Researcher: How does a small protein grip a site where greasy patches lie among charged side chains and exposed backbone? That is the problem posed by this GCN5-like N-acetyltransferase from Alphaproteobacteria.

The target is: MTGSAFECETRTGLRLSVRPAGPGDISILDELFHHVSQEDLRFRFLSGINEVKPEQLRAMTAIDHGNPESFIAFDAANGKAVATAMLALDAEGKRGEVAISVDADYKRRGIGWTLLSFVAEHARQRGVQVIESLESRANHEAIEVERDVGFTVEECPGDPTLVIVRRTLEIPASGG

The starting 74-residue minibinder is: MEMTKEERKKEAIKLLKEILEKYKDDPDARQLLEYLEQGLLPIFPFKHRFYERIGKEKDPEVQKRAFEALKELR

In silico complex, binder last:
């Protein structure tokens, strides 16, 4: 682990260390995406891709006024990268799109819930008012996690196979 | 004469840009246009915002073609 990292624990007791990703992390992210299942890649990108291309990795790790932001979650016991999250903001910084990918061998250990909760709080501290994602309706696991974190599910205009998940973030109270 | 996949994507981008240009005073529409031009659609941010804006299109033929264009770019 290098630099400042946020330590947290999943509901299943898995200890994670989470830090921002930058351009120097492209190889770590590339390796992580090779361990994401094909089904989850299709859900993440809503397409039939088989791999994440270098241009996409560069876009996920580009540092341009803190947008987008990518994070890497590491298993704190062994230092292995096990998940990544991305937060991409609209022009005013008020709406954020979130996406998460988890190593296939680390699924169903609470990483998705934990990392989504981390990103939501991070976004709130940045002044983001709502976080959103576009999900395949078939991605029942992700939608369940999102509902449990406090997202609501809405129909997606023009495509009945998709849903929009959305969570309004509480604006920090003044003085409080 | 059949269009290639690359040509279909180019036409889809063109239609989506025409729709977004109706909102050229909106900084979010300009951000979405920039991402379209950079080929970043599969990665993030305008997937749901594009569907929402197209859902507000009053011309049903334009709306239908725009949703098809979004599916072509997936």
């Amino acid at each position: 682990m290098t630099g400042s990292a946020f330590e947290c624990e999943t509901r299943t007791g898995l200890r994670l260390s989470v830090r921002p990703a930058g351009p120097g992390d492209i190889s770590i992210l590339d390796e992580l995406f090779h361990h994401v299942s094909q089904e989850d890649l299709r859900f993440r990108f809503l397409s039939g891709i088989n791999e994440v291309k270098p241009e996409q990795l560069r876009a996920m790790t580009a540092i341009d006024h803190g947008n987008p932001e990518s994070f890497i979650a590491f298993d704190a016991a062994n230092g292995k990268a096990v998940a990544t999250a991305m937060l991409a903001l609209d022009a005013e910084g008020k709406r954020g799109e979130v996406a998460i990918s988890v190593d296939a061998d680390y699924k169903r250990r609470g990483i998705g819930w934990t990392l989504l909760s981390f990103v939501a709080e991070h976004a709130r501290q940045r002044g983001v008012q709502v976080i959103e994602s576009l999900e395949s309706r078939a991605n029942h696991e992700a939608i369940e996690v999102e509902r449990d974190v406090g997202f609501t599910v809405e129909e997606c205009p023009g495509d009945p196979t998709l849903v929009i998940v959305r969570r309004t973030l509480e604006i920090p109270a003044s003085g409080g | 004469m059949e269009m290639t996949k690359e040509e279909r994507k180019k036409e889809a981008i063109k239609l989506l840009k025409e729709i977004l240009e109706k909102y050229k005073d909106d900084p979010d529409a300009r951000q979405l246009l920039e991402y379209l031009e950079q080929g970043l659609l599969p990665i993030f941010p305008f997937k749901h915002r594009f569907y929402e804006r197209i859902g507000k299109e009053k011309d049903p033929e334009v709306q239908k073609r725009a949703f098809e264009a979004l599916k072509e770019l997936r």

Modeller: It has to cover the nonpolar patches without stranding polar groups. All structures and binding effects here are computed predictions, not laboratory measurements. Each mutant is compared with the parent, the best design so far, and "position" always refers to the binder.

Researcher: What does H to A at position 48, in helix 3, do?

Modeller: This mutant is expected to be a stronger binder and becomes the parent. Histidine lies against target E97, E132, L134 and I164, hydrogen-bonding to E132. Alanine gives up that bond, but the binder backbone at positions 47 and 48 now bonds to target E97. The smaller side chain probably lets the helix settle closer.

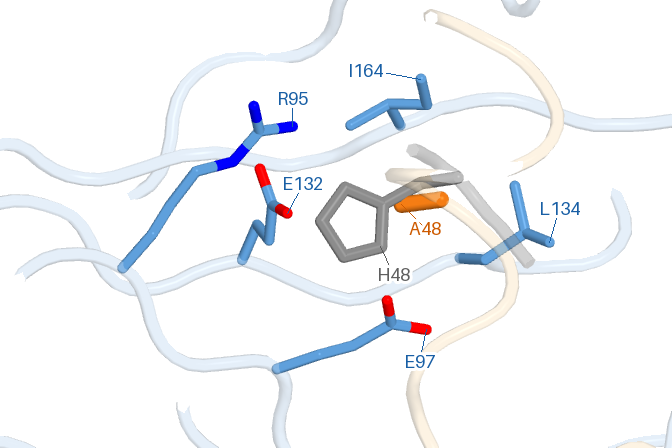
H to A at position 48 (old side chain gray, new orange), with target E97, E132, L134 and I164 in blue. In every panel, a dashed line is a polar contact in that particular model; the description keeps to bonds found in a majority of the models.

Researcher: And F to Q at position 46 with F to R at position 67?

Modeller: A much weaker binder is expected. In the binder's central loop, glutamine gains a hydrogen bond to the backbone of target L89. In helix 4, arginine keeps contact with target G158 but loses P157. Losing nonpolar surface may outweigh the new bond, though neither mutation is isolated.

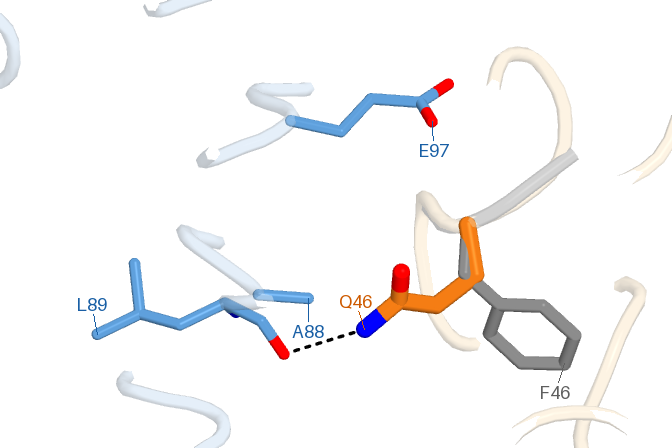
F to Q at position 46, near target A88, L89 and E97.

Researcher: What about Q to Y at position 31, E to Y at position 52 and R to H at position 74?

Modeller: That is expected to be a far weaker binder. Position 31 trades its bond to the target L89 backbone for one to N67. Position 52 loses salt bridges to target R95 and R166, and terminal position 74 loses one to D159. Those charge pairs plausibly account for part of the cost.

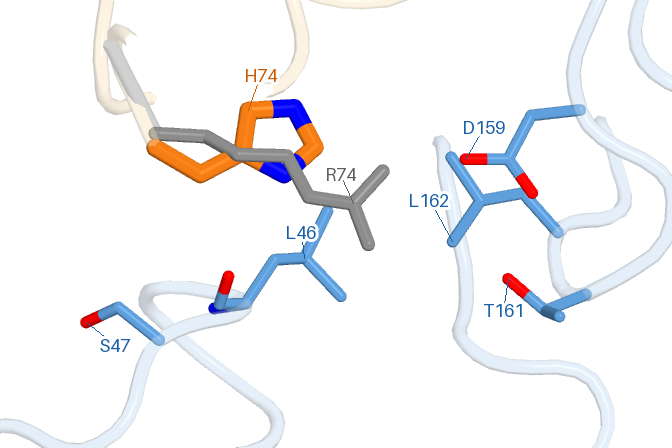
R to H at position 74, beside target L46, D159 and L162.

Researcher: P to N at position 45, in the central loop?

Modeller: The prediction is a weaker binder. Proline rests on target strand residues M86, A88, E97, V98 and A99. Asparagine retains E97 and bonds to the V98 backbone, which apparently cannot replace the ring's broad, nonpolar fit.

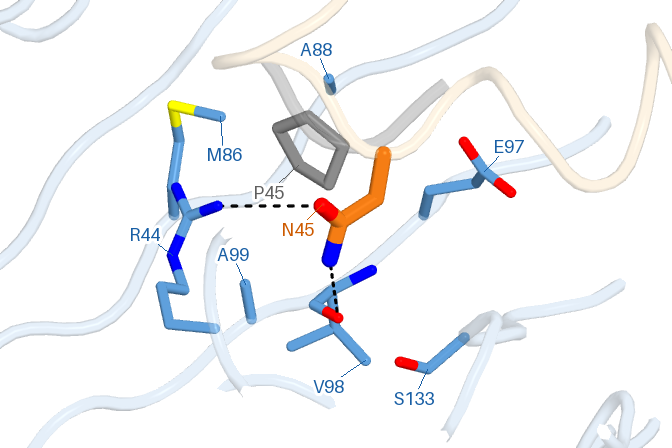
P to N at position 45, among target M86, A88, E97 and V98.

Researcher: F to L at position 44 with R to Q at position 49?

Modeller: Predicted binding is about the same, so the parent stays. Leucine, in the loop, still covers target P68 and M86 but misses A59, while glutamine in helix 3 only grazes D90. New contacts from binder Q31 and F46 may compensate.

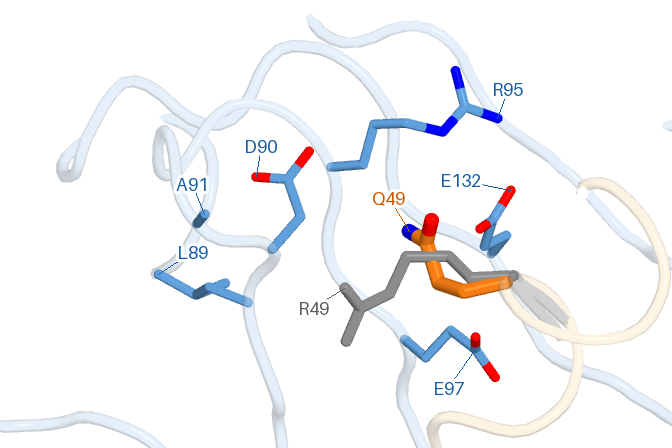
R to Q at position 49, near target D90, R95 and E97.

Researcher: How does F to L at position 46 fare?

Modeller: It is expected to be neither a stronger nor a weaker binder, and is not kept. Both side chains merely skim target E97, so there seems little direct contact to lose.

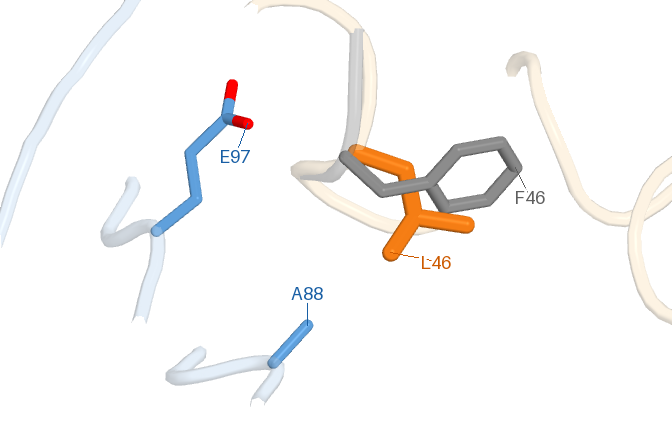
F to L at position 46, beside target A88 and E97.

Researcher: D to W at position 28, in helix 2?

Modeller: This is expected to be a weaker binder. It removes a negative charge near target D90, but tryptophan finds no lasting partner, and binder F44 loses target P68. The bulky ring may disturb how the binder sits.

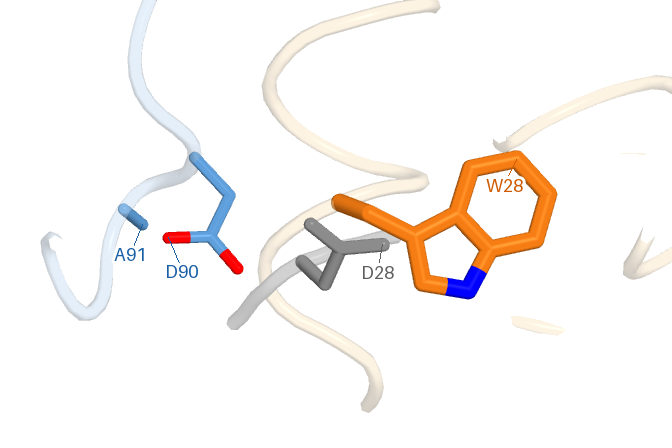
D to W at position 28, near target D90 and A91.

Researcher: Take I to Y at position 43, K to V at position 47 and F to S at position 67.

Modeller: A far weaker binder is expected, with no reliable placement on the target. In the parent, isoleucine covers target Q56 and M60, lysine touches L134, and phenylalanine covers P157 and G158. Altering all three patches may be too disruptive, but the new contacts are unknown.

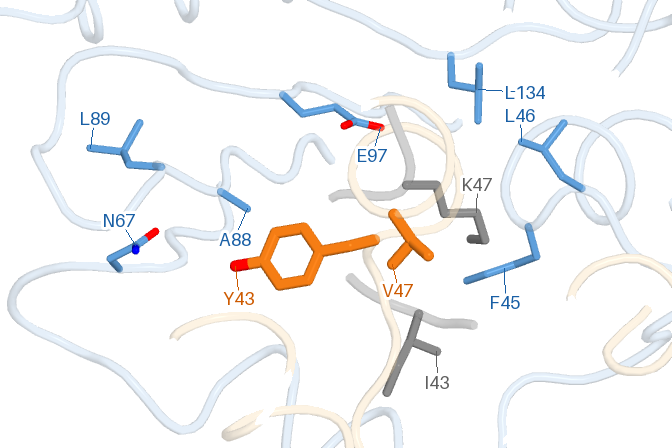
I to Y at position 43 and K to V at position 47, overlaid on the parent's pose near target F45, L46 and L134.

Researcher: D to N at position 28 with F to Y at position 44?

Modeller: The pair is expected to make a stronger binder, and both carry forward. Asparagine removes the like charge beside target D90, rests against it and bonds to the A91 backbone. Tyrosine keeps the ring contacts with target A59, P68 and M86 and adds a bond to the A59 backbone. Either mutation could be responsible.

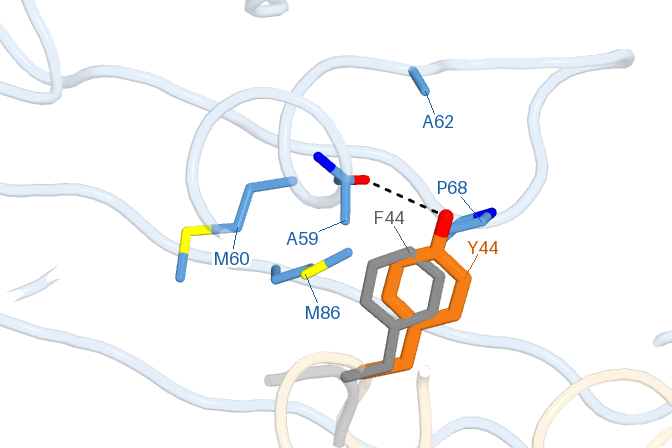
F to Y at position 44, among target A59, P68 and M86.

Researcher: A to V at position 29, F to V at position 46 and F to Y at position 67?

Modeller: This mutant is expected to be a stronger binder and takes over as parent. Position 29, in helix 2, has no persistent target contact, position 46 only brushes target A88 and E97, and position 67 still covers P157 and G158. These contacts explain little. Binder Y51 gains contact with target P157 and D159, so the benefit may be indirect.

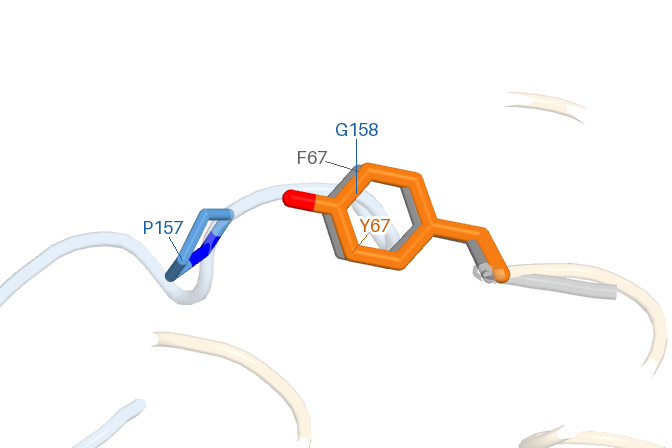
F to Y at position 67, against target P157 and G158.

Researcher: Q to M at position 31 with Y to K at position 51?

Modeller: The expectation is a much weaker binder, with no dependable pose. Methionine cannot reproduce glutamine's hydrogen bonds to the target backbone at L89 and A91. Lysine replaces a helix 3 ring spanning target L134, C156, P157, D159 and L162, a largely nonpolar patch. Both losses could matter.

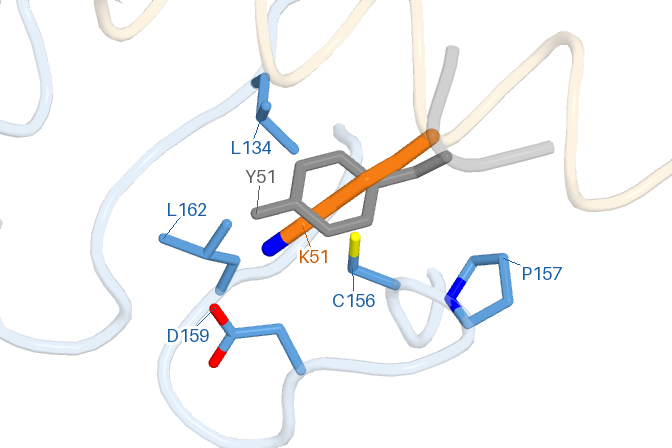
Y to K at position 51, overlaid on the parent's pose near target L134, P157 and L162.

Researcher: N to R at position 28, P to H at position 45 and Y to F at position 51?

Modeller: Again a far weaker binder is predicted, and its placement is uncertain. Arginine replaces the asparagine bonded to target A91, histidine may crowd the strands where proline fits, and phenylalanine drops a hydroxyl. Their shares of the cost cannot be separated.

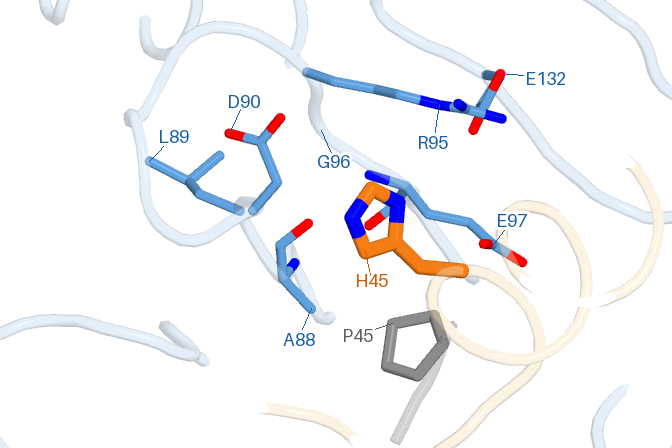
P to H at position 45, overlaid on the parent's pose near target A88, R95 and E97.

Researcher: What about reverting Y to F at position 44?

Modeller: An equally strong binder is expected, more or less, and the parent keeps tyrosine. The bond to the target A59 backbone disappears, while the ring still covers A59, P68 and M86. The hydroxyl looks dispensable here, hinting that asparagine at position 28 mattered more in the earlier pair.

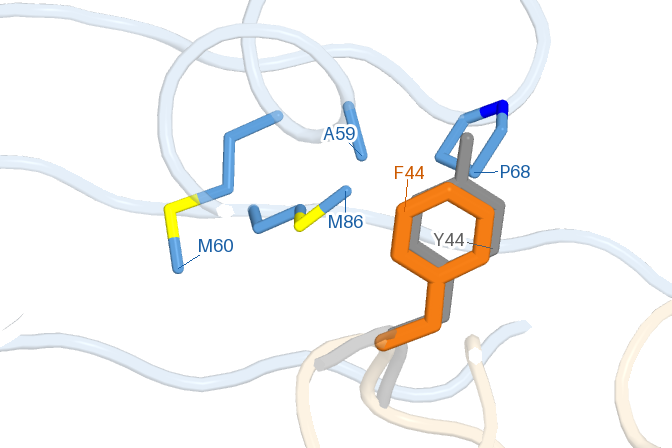
Y to F at position 44, among target A59, P68 and M86.

Researcher: Y to V at position 67?

Modeller: Expected binding hardly changes, and the parent stands. Valine touches target G158 but not P157. Binder Y51 also loses P157 but gains a hydrogen bond to target D159, perhaps balancing the loss.

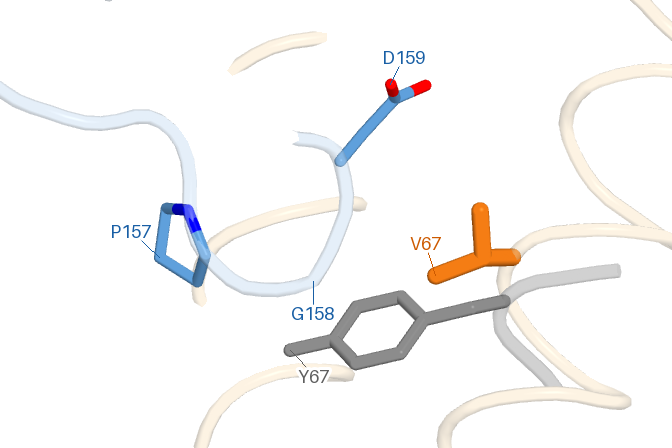
Y to V at position 67, near target P157, G158 and D159.

Researcher: Y to F at position 44 together with V to F at position 46?

Modeller: That is expected to be a weaker binder. Position 44 again loses its bond to target A59, but that mutation alone is neutral, which points to position 46, at least in this pairing. Phenylalanine there scarcely reaches target E97, so direct contacts do not explain the preference for valine.

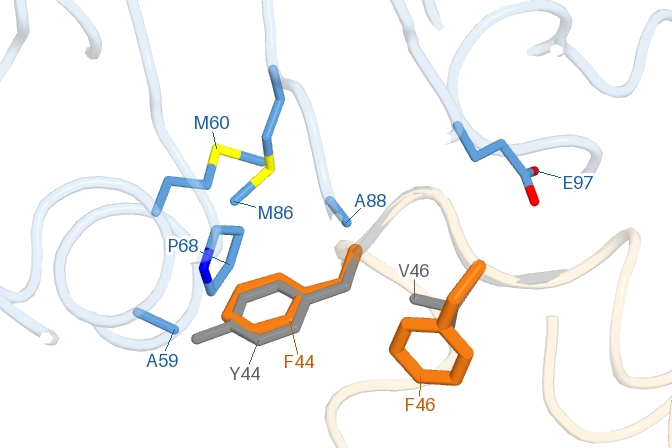
Y to F at position 44 and V to F at position 46, near target A59, M86, A88 and E97.

Researcher: Y to L at position 35, P to Y at position 42 and R to N at position 49?

Modeller: Together they are expected to give a much weaker binder. Position 35, in helix 2, and position 42, in the loop, have at most marginal contacts before and after. Asparagine loses arginine's close fit against target D90 and R95, and binder Y51 loses target P157 and D159. Removing proline may also loosen the loop.

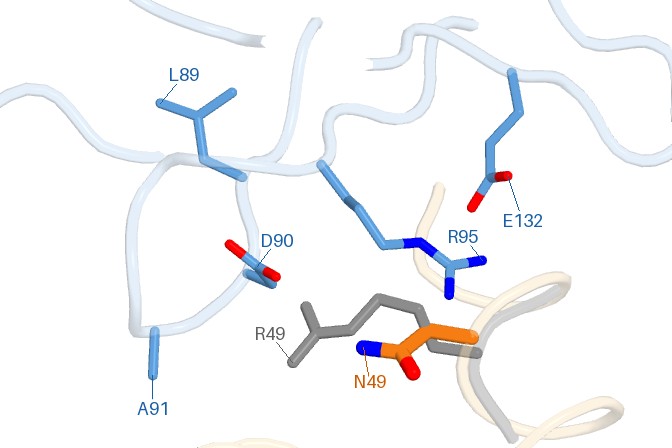
R to N at position 49, near target D90, R95 and E132.

Researcher: Q to L at position 31 with I to K at position 43?

Modeller: A weaker binder is predicted. Leucine stays against target D90 but forfeits the backbone bonds to L89 and A91. Lysine touches target Q56 and A59, losing M60 and the binder backbone's bond to R44. Each side chain seems to have an unsuitable polarity for its spot, though neither is isolated.

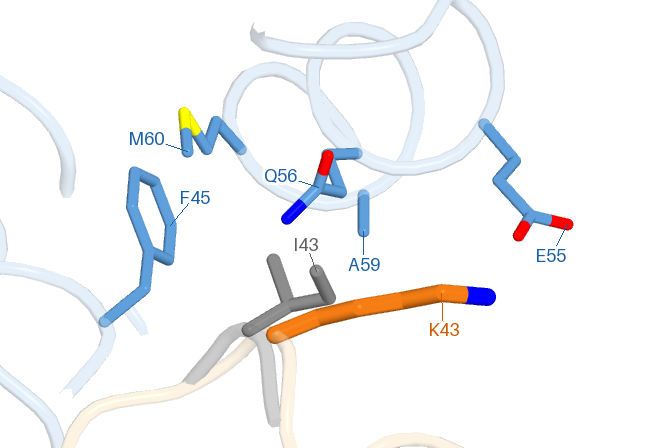
I to K at position 43, near target Q56, A59 and M60.

Researcher: Which design comes out best overall?

Modeller: The one carrying binder N28, V29, Y44, V46, A48 and Y67, which is expected to be a far stronger binder than the start.

Its sequence is: MEMTKEERKKEAIKLLKEILEKYKDDPNVRQLLEYLEQGLLPIYPVKARFYERIGKEKDPEVQKRAYEALKELR

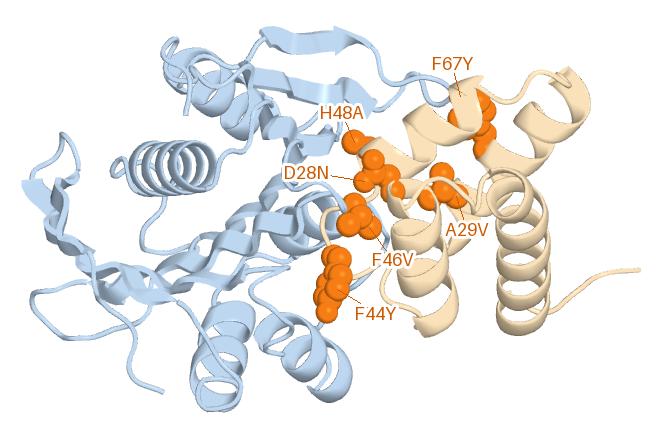
The final complex, target pale blue and binder pale orange, with side chains that differ from the start as orange spheres.

Researcher: So what does this target want from a binder?

Modeller: The predictions favor a nonpolar central loop, with binder I43 on target M60, phenylalanine or tyrosine at position 44 on P68 and M86, and binder P45 against the strands. They favor small side chains at positions 46 and 48, and tyrosine at position 51 across target L134 and L162. Position 67 tolerates tyrosine or valine.

Around that core, they favor neutral amides at positions 28 and 31 to meet exposed target backbone, and arginine at position 49 beside target D90. Binder E52 pairs with target R95 and R166, and binder R74 with target D159.

They disfavor tryptophan at position 28, asparagine at 45 and histidine at 48. Breaking the salt bridges or putting charges on the nonpolar patches also looks costly, although the evidence for positions 31, 43, 49, 51, 52 and 74 comes only from combined mutations.